The site on the Vibrionaceae PTS sugar transporter subunit IIA poses a problem of mixed chemistry. Its strands and a short loop expose isoleucine and methionine among glutamines, a histidine and charges of both signs, with a pair of aspartates on a helical stretch nearby. A binder has to cover the hydrophobic groups without leaving their polar neighbours cut off from both water and hydrogen-bonding partners.

Target sequence: MVIQISGGRVIATMHEVMVKLQENRATLQAQVDDISILAAAKMLVVSGGSINWSISLETDENVQALSDATGIAAKE

Starting antibody Fv: VH: EVQLVQSGAEVKKPGASVKVSCKASGYTFTIGEIHWVRQAPGQGLEWIGGISTYTQNPIYRRKFQGRVTMTADTSTSTVYMELSSLRSEDTAVYYCARSKFFQFSYWGQGTLVTVSS VL: DVQVTQSPSSLSASVGDRVTITCRSSQSDNNDDGVFLLSWYLHKPGKAPQLLIYEASNRASGVPDRFSGSGSGTDFTLTISSLQPEDFATYYCMQLLRNSRTFGQGTKVEIK

The predicted pose of the binder on its target:
């Protein structure tokens, strides 16, 4: 699954998520067991790895798409 | 330095099962996935499925759903693939591969499984 | 599901030749972006497959610069600019789409 966001893309399977930020040519990666999906805030949050990071998913449609692709239920 | 070492060749009868092991070293075993790919004689590469070594959640190609089971043992850094109800067309070399960033950078040496009557 | 077709199925070439292999997928993961989960592998009998190209165009570590990948959407190309003796092998593309991985049928590159 490829999900469009401002300035980049979120690429997801049920095992891993990768965020590519085009302008900076940056790549963020996480295993799905380290992610949380916040429905109200529309955020992808990653913790438990080497670094903590988060990124806006912008829309409810993107929250749902990421939740479906990873099997991780969104939280309120 | 990343190394995947597979169990030895197997000869099986139709209807039997085979369990192939893949022992990983040189990296943190719970980071990434182990996938299985086979090649039958005269054929191309065929993806079978993969497993997260942390969550132990597998994904199987639909063709193998119901016949394949993948498991991981973190205490020995080993992944297993079991294929049941073997047929002659399951004769192949079976490879394990480590997946990270959606690509297979490291592969095991292969395990020949022969299914014959 | 997804079908991945390589062309040609085999070819004969001489050392020094330019070789081009194409890969076509029946579906694209791309919804107007430039990210393509398409990789290329080299496979020799008796050896494990070797990653050459990832994300359509990026060379894997240690892969000589005579190997290049290009393409977008559903159409992708592997090019070997000057074939070397060690390059006679079978080449596979692989697409990752919706948790599933599909290899092309392979392209065997043989010495002429």
């Amino acid at each position: 699954m490829v999900i469009q966001i401002s300035g980049g893309r979120v690429i997801a399977t049920m095992h891993e998520v990768m965020v590519k930020l085009q302008e900076n040519r940056a790549t963020l990666q996480a295993q799905v067991d380290d992610i949380s999906i916040l429905a109200a805030a529309k955020m992808l949050v990653v913790s438990g790895g080497s670094i903590n990071w988060s990124i806006s998913l912008e829309t409810d449609e993107n929250v749902q798409a990421l939740s479906d692709a990873t099997g991780i239920a969104a939280k309120e | 330095e990343v190394q995947l070492v597979q169990s030895g060749a197997e000869v099986k009868k139709p209807g039997a099962s085979v369990k192939v092991s893949c022992k990983a070293s040189g990296y943190t075993f719970t980071i990434g996935e182990i996938h299985w790919v086979r090649q039958a004689p005269g054929q191309g590469l065929e993806w079978i499925g993969g497993i997260s070594t942390y969550t132990q959640n597998p994904i199987y190609r639909r063709k193998f759903q119901g016949r394949v089971t993948m498991t991981a043992d973190t205490s020995t850094s080993t992944v297993y693939m079991e294929l049941s109800s073997l047929r002659s067309e399951d004769t192949a070399v079976y490879y394990c591969a480590r997946s990270k960033f959606f690509q297979f950078s490291y592969w095991g040496q292969g395990t020949l499984v022969t299914v014959s009557s | 599901d997804v079908q991945v077709t390589q062309s040609p199925s085999s070819l004969s070439a001489s050392v020094g030749d330019r070789v081009t292999i194409t890969c076509r997928s029946s579906q694209s993961d791309n919804n107007d972006d430039g990210v393509f989960l398409l990789s290329w592998y080299l496979h020799k009998p008796g050896k494990a497959p070797q990653l050459l190209i990832y994300e359509a165009s990026n060379r894997a570590s240690g892969v000589p610069d005579r190997f290049s990948g290009s393409g977008s959407g559903t159409d992708f190309t592997l090019t070997i600019s000057s074939l070397q003796p060690e390059d006679f092998a079978t080449y596979y593309c692989m697409q990752l789409l919706r948790n599933s991985r599909t290899f092309g049928q392979g392209t065997k590159v043989e010495i002429k």

All structures and outcomes here are computational predictions judged at the interface, not measurements. Residues are numbered sequentially along each chain, not by an antibody scheme. Each step is made on the baseline, the best design up to that point, and compared with it.

## Step 1: Light-chain 33

With light-chain Asp33→Tyr, the binder likely ranks below the baseline. This CDR-L1 aspartate only grazes target Arg9, and the variant cannot be placed on the target with confidence. Removing a negative charge near an arginine may be costly, but so faint a contact does not fully explain the result.

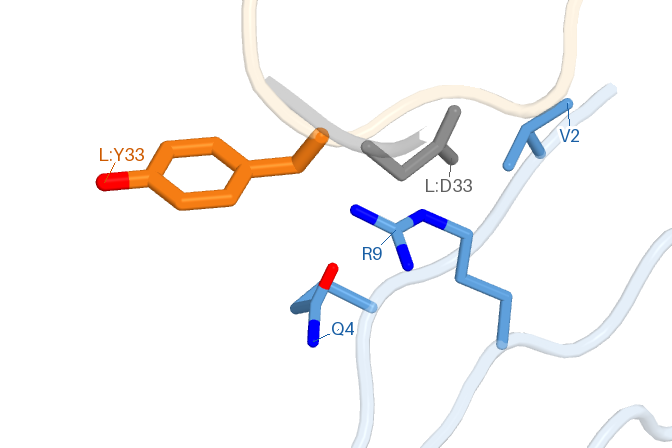
Light-chain Asp33→Tyr is shown with target Val2, Gln4 and Arg9, the old side chain in gray, the new one in orange and the target's residues in blue. Each close-up shows one of several predicted models, with close polar atoms joined by dashes; a bond that most other predictions lack is treated as absent in the text.

## Step 2: Heavy-chain 32 and 57

The variant with heavy-chain Gly32→His and Asn57→Leu, set against the baseline, is predicted to be a weaker binder. Both original residues hydrogen-bond through their backbones, Gly32 in CDR-H1 to target Gln31 and Asn57 in CDR-H2 to target His15. Such bonds can survive a change of side chain, so the trouble may lie in crowding or altered loop shape. The variant has no reliable pose, and the two effects cannot be separated.

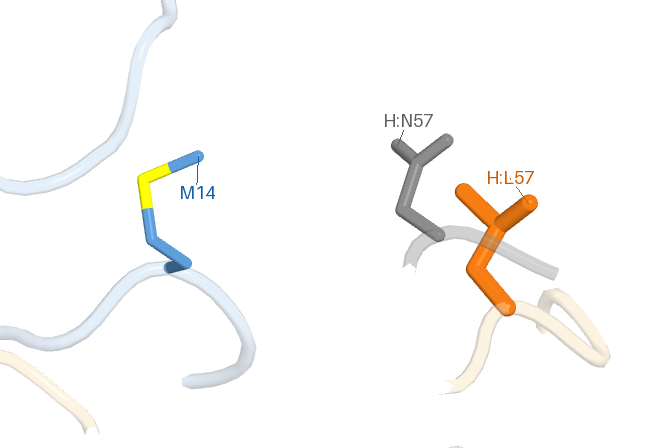
Heavy-chain Asn57→Leu is shown beside target Met14.

## Step 3: Heavy-chain 30 and light-chain 29

Heavy-chain Thr30→Leu with light-chain Asp29→Met amounts to a predicted setback. In the baseline, the threonine's backbone bonds to target Gln31 and the aspartate rests against target Val2. Methionine might seem a natural partner for valine, but the doubly hydrophobic variant yields no dependable model of the complex, and the old contacts do not reveal which swap is responsible.

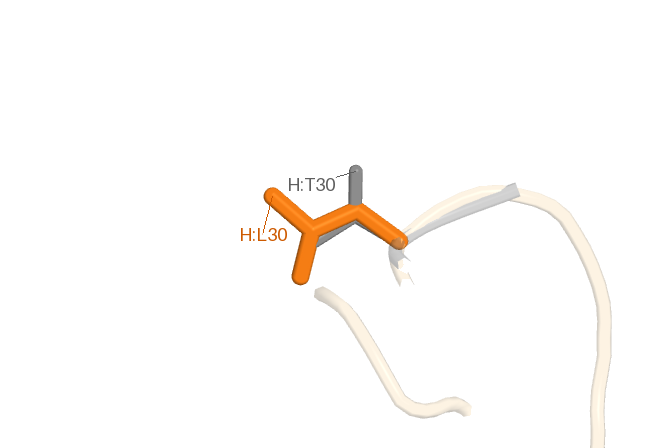
Heavy-chain Thr30→Leu is shown with no target residue near enough to draw.

## Step 4: Heavy-chain 32

Following heavy-chain Gly32→Tyr, the antibody is expected to bind more weakly. The pose is uncertain, so the fate of the backbone bond to target Gln31 is unknown. This time the glycine swap stands alone, and both rings tried here accompany a decline. The position probably has little room, or needs a backbone geometry that glycine adopts most easily.

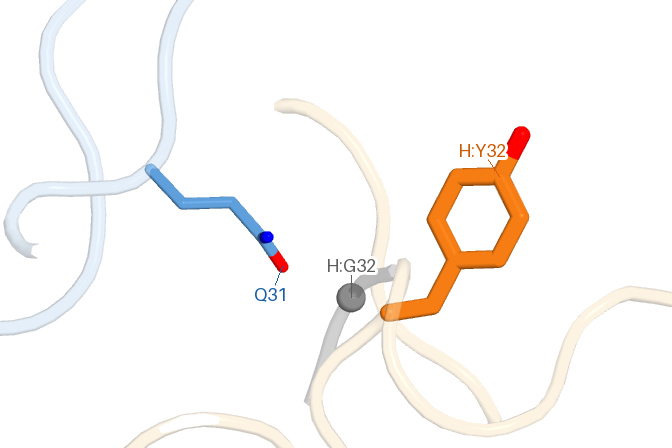
Heavy-chain Gly32→Tyr is overlaid on the earlier design's pose, next to target Gln31.

## Step 5: Heavy-chain 31 and 55

The variant with heavy-chain Ile31→Ser and Thr55→Ser is modelled to bind more tightly than the baseline. Position 31 only brushes target Gln31 before and after. The clearer change is at position 55 in CDR-H2, where threonine simply lies against target Asp33 and serine hydrogen-bonds to it. Heavy-chain Ser52 also gains a bond to that aspartate while giving up its packing against target His15, and heavy-chain Gly32 loses its bond to target Gln31.

A carboxylate readily accepts bonds from two hydroxyls, which plausibly outweighs those losses, although neither swap is tested alone. Both are carried into the new baseline.

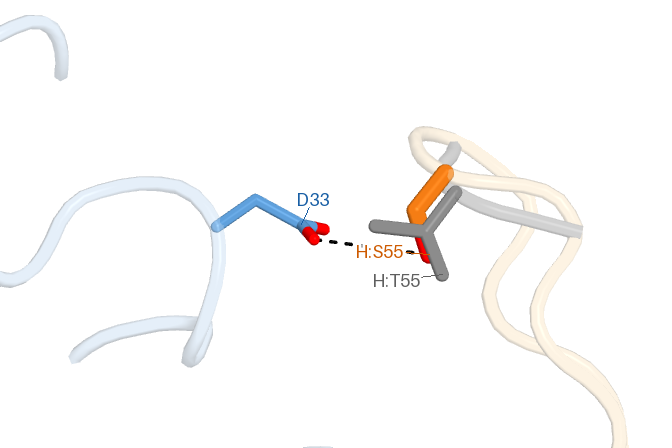
Heavy-chain Thr55→Ser is shown with target Asp33.

## Step 6: Heavy-chain 59

With heavy-chain Ile59→Ser, the binder likely falls below the baseline. Isoleucine lies against target Met14 and His15, while serine keeps the methionine contact and hydrogen-bonds to the histidine. However, heavy-chain Glu33 and the backbone of heavy-chain Asn57 both lose their bonds to that histidine. The new bond appears to come at the expense of an existing network, which isoleucine's bulk may help to hold in place. Isoleucine stays.

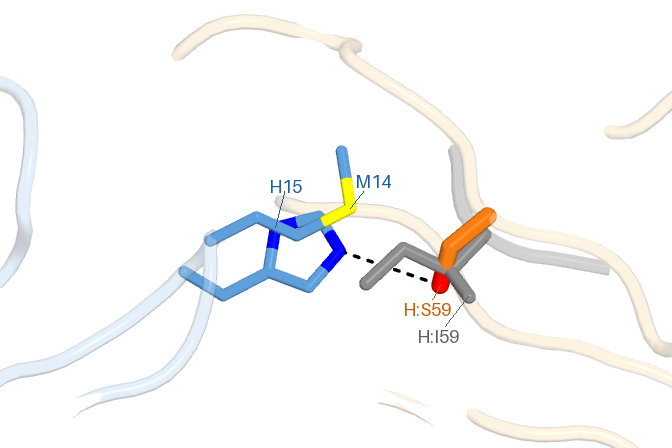
Heavy-chain Ile59→Ser is shown with target Met14 and His15.

## Step 7: Light-chain 99

Set against the baseline, the light-chain Asn99→Trp variant is predicted to be a far weaker binder. This CDR-L3 asparagine fits against target Thr13 and Met14 and hydrogen-bonds to the latter's backbone. No trustworthy pose emerges with tryptophan. Its large, rigid ring probably cannot reproduce the close approach of a small amide to the target loop.

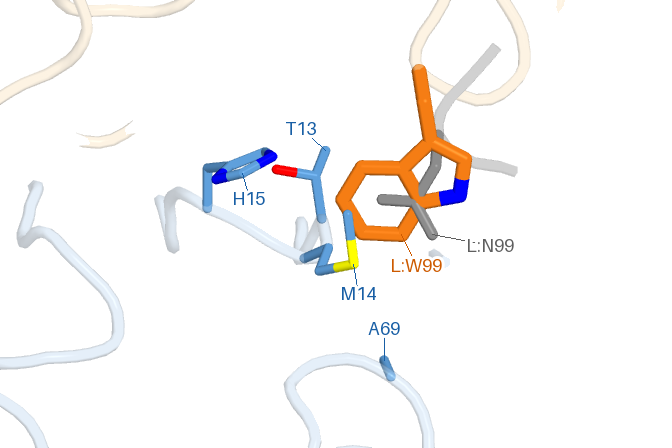
Light-chain Asn99→Trp is shown with target Thr13, Met14, His15 and Ala69.

## Step 8: Light-chain 35 and 99

For light-chain Val35→Gln with Asn99→Phe, the computed result is a large setback. The valine provides a small nonpolar contact with target Arg9 and Ile11, which glutamine may suit less well. Phenylalanine has no side-chain group to replace the asparagine's bond to target Met14. The variant's placement is unresolved and either swap could contribute, but the result agrees with step 7 in suggesting that aromatic bulk fits poorly at light-chain 99.

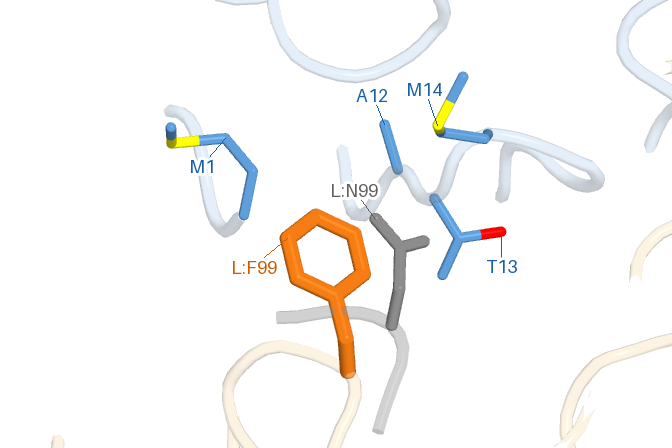
Light-chain Asn99→Phe is shown with target Met1, Ala12, Thr13 and Met14.

## Step 9: Position 55 of both chains

Following heavy-chain Ser55→Arg and light-chain Glu55→Leu, predicted binding is much weaker. The swaps remove the hydroxyl that bonds to target Asp33 and the CDR-L2 carboxylate that forms a salt bridge with target Lys20. Arginine could in principle pair with the aspartate, but there is no credible pose to show it doing so. Its length, the loss of the lysine's partner, or both may account for the drop.

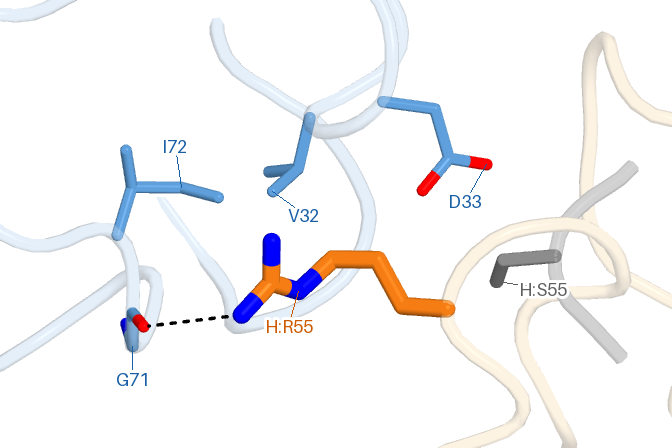
Heavy-chain Ser55→Arg is shown with target Val32, Asp33, Gly71 and Ile72.

## Step 10: Heavy-chain 58 and light-chain 55

The variant with heavy-chain Pro58→His and light-chain Glu55→Tyr is expected to bind far less tightly than the baseline. The proline makes only glancing contact with target His15, though its ring may brace CDR-H2. Tyrosine lacks the charge needed for the salt bridge to target Lys20. That loss is shared with step 9, making it a reasonable suspect, but the second swap and an uncertain pose leave the cause open.

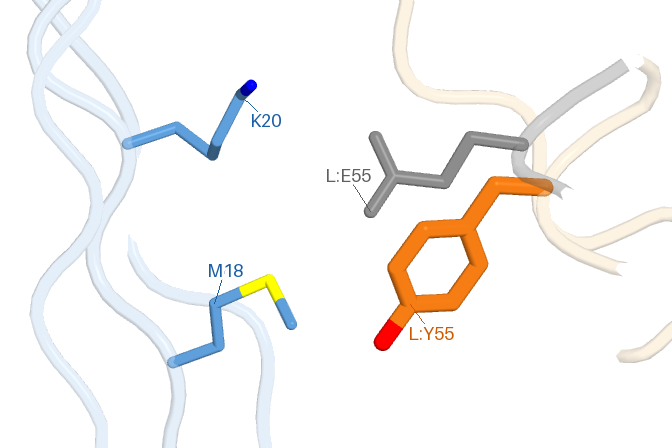
Light-chain Glu55→Tyr is shown with target Met18 and Lys20.

## Step 11: Light-chain 96

With light-chain Leu96→Phe, the binder likely ranks far below the baseline. The leucine in CDR-L3 scarcely reaches target Thr13 in this baseline, and the variant cannot be positioned reliably. Direct contact does not explain so large an effect. The wider, flat ring may disturb the antibody's own packing, so a light contact need not mean there is space to fill.

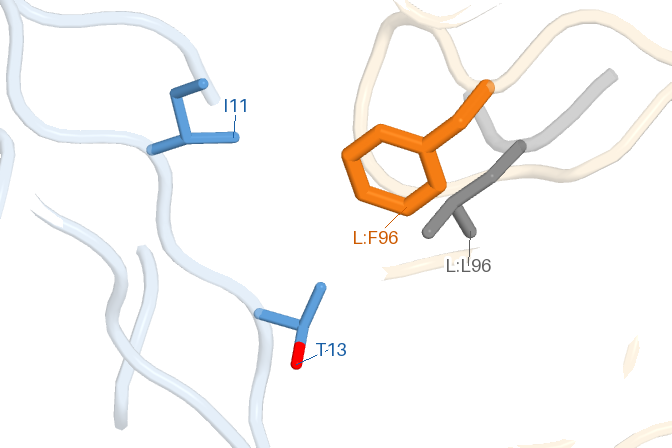
Light-chain Leu96→Phe is shown with target Ile11 and Thr13.

## Step 12: Heavy-chain 101 and light-chain 33

The variant with heavy-chain Phe101→Arg and light-chain Asp33→Ala is modelled as a weaker binder than the baseline. The CDR-H3 phenylalanine spreads over target Met18, Thr27 and Gln29. Arginine retains the backbone bond to target Glu16, but packs only against the methionine and brings a positive charge close to target Lys20.

In this baseline, light-chain Asp33 packs and forms a salt bridge with target Arg9. Alanine instead makes a backbone bond to that arginine and touches target Val2. Heavy-chain Ser52 also trades its bond to target Asp33 for contact with target His15. Both swaps appear to worsen the charge match, so neither can be singled out.

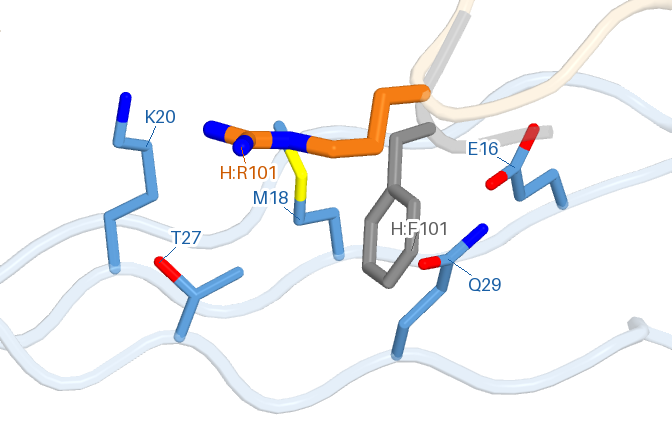
Heavy-chain Phe101→Arg is shown with target Glu16, Met18, Lys20, Thr27 and Gln29.

## Step 13: Heavy-chain 54 and 101

Heavy-chain Tyr54→Lys with Phe101→Tyr amounts to a predicted improvement. Lysine preserves the packing against target Asp33 and adds a salt bridge to target Asp34. The new tyrosine at 101 keeps the backbone bond to target Glu16 and the contact with target Gln29, but loses those with target Met18 and Thr27. Heavy-chain Thr30 loses its bond to target Gln31.

A positive charge facing the acidic pair is the most visible gain, although the paired swaps prevent assigning credit. Both join the baseline.

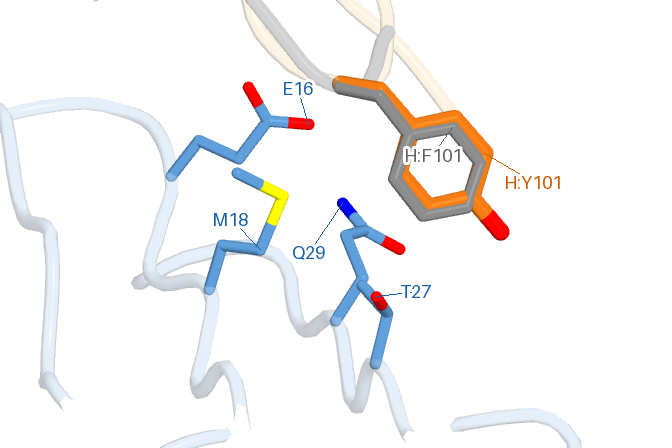
Heavy-chain Phe101→Tyr is shown with target Glu16, Met18, Thr27 and Gln29.

## Step 14: Heavy-chain 102 and light-chain 55

Following heavy-chain Phe102→Arg and light-chain Glu55→Tyr, the antibody is expected to bind much more weakly. The phenylalanine covers target Ile11, Thr13, Glu16 and Met18, and its backbone bonds to that glutamate. Arginine would put a charge on this partly hydrophobic patch, while tyrosine again removes the partner of target Lys20. Either could be damaging, and the complex is too uncertain to distinguish them.

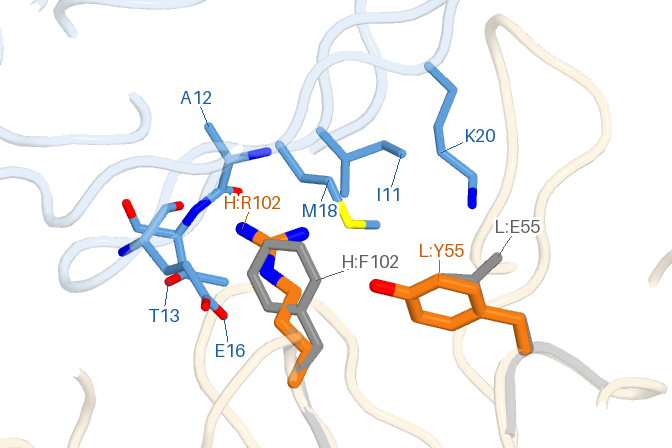
Heavy-chain Phe102→Arg and light-chain Glu55→Tyr are overlaid on the earlier design's pose, with target Ile11, Ala12, Thr13, Glu16, Met18 and Lys20.

## Step 15: Heavy-chain 55

The heavy-chain Ser55→Asn variant is computed to bind more tightly than the baseline. Asparagine both hydrogen-bonds to target Asp33 and packs against it, combining what serine and threonine each offer. This single swap earns the credit, though some of its effect may be indirect. Heavy-chain Thr30 regains its bond to target Gln31, and light-chain Asp29 gains contact with target Met1 and Val2.

In exchange, heavy-chain Ser52 loses its bond to target Asp33, light-chain Asp33 its backbone bond to target Arg9, and light-chain Val35 its contact with target Ile11. The swap is kept.

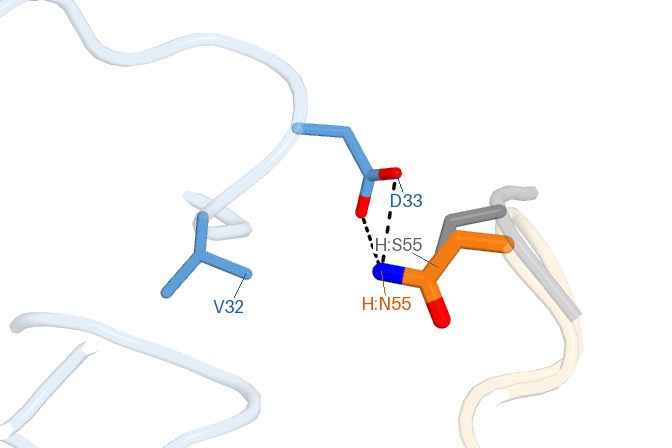
Heavy-chain Ser55→Asn is shown with target Val32 and Asp33.

## The resulting design

The best design is that of step 15, carrying heavy-chain Ile31→Ser, Tyr54→Lys, Thr55→Asn and Phe101→Tyr with the light chain unchanged. It is predicted to bind far better than the starting antibody, and its interface is modelled with confidence.

Final sequence: VH: EVQLVQSGAEVKKPGASVKVSCKASGYTFTSGEIHWVRQAPGQGLEWIGGISTKNQNPIYRRKFQGRVTMTADTSTSTVYMELSSLRSEDTAVYYCARSKYFQFSYWGQGTLVTVSS VL: DVQVTQSPSSLSASVGDRVTITCRSSQSDNNDDGVFLLSWYLHKPGKAPQLLIYEASNRASGVPDRFSGSGSGTDFTLTISSLQPEDFATYYCMQLLRNSRTFGQGTKVEIK

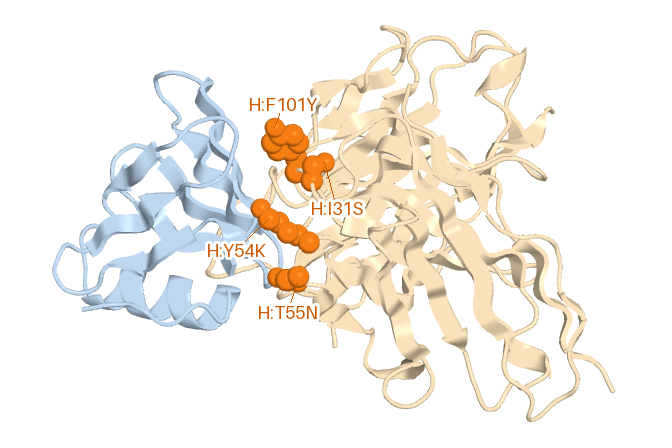
The whole final complex is shown with the target in pale blue, the binder in pale orange and the side chains that differ from the start as orange spheres.

## What this target wants

At target Asp33 and Asp34, the predictions favor a compact hydrogen-bond donor at heavy-chain 55, with asparagine the best of those tried. They also support lysine at heavy-chain 54, though only as part of a paired swap.

Across the strands, they favor aromatic side chains at heavy-chain 101 and 102, with both backbones bonded to target Glu16. In the final model, heavy-chain Tyr101 covers target Met18, Thr27 and Gln29, and heavy-chain Phe102 covers the patch around target Ile11. The target loop from Thr13 to His15 is best served by hydrophobic heavy-chain Ile59 and light-chain Leu96, with hydrogen bonds from light-chain Asn99 and heavy-chain Glu33 and Asn57.

Opposite the target's basic residues, the models favor acids: light-chain Asp32 and Asp33 for target Arg9, and light-chain Glu55 for target Lys20. Every variant lacking that glutamate is predicted to be far worse, although each also carries another swap.

The predictions argue against aromatic bulk at heavy-chain 32 and light-chain 33, 96 and 99, and against serine at heavy-chain 59. On the weaker evidence of paired swaps, they also discourage arginine at heavy-chain 55, 101 and 102. Overall, they favor preserving the close fit over the target's strands and loop while matching donors and positive charge to its aspartates.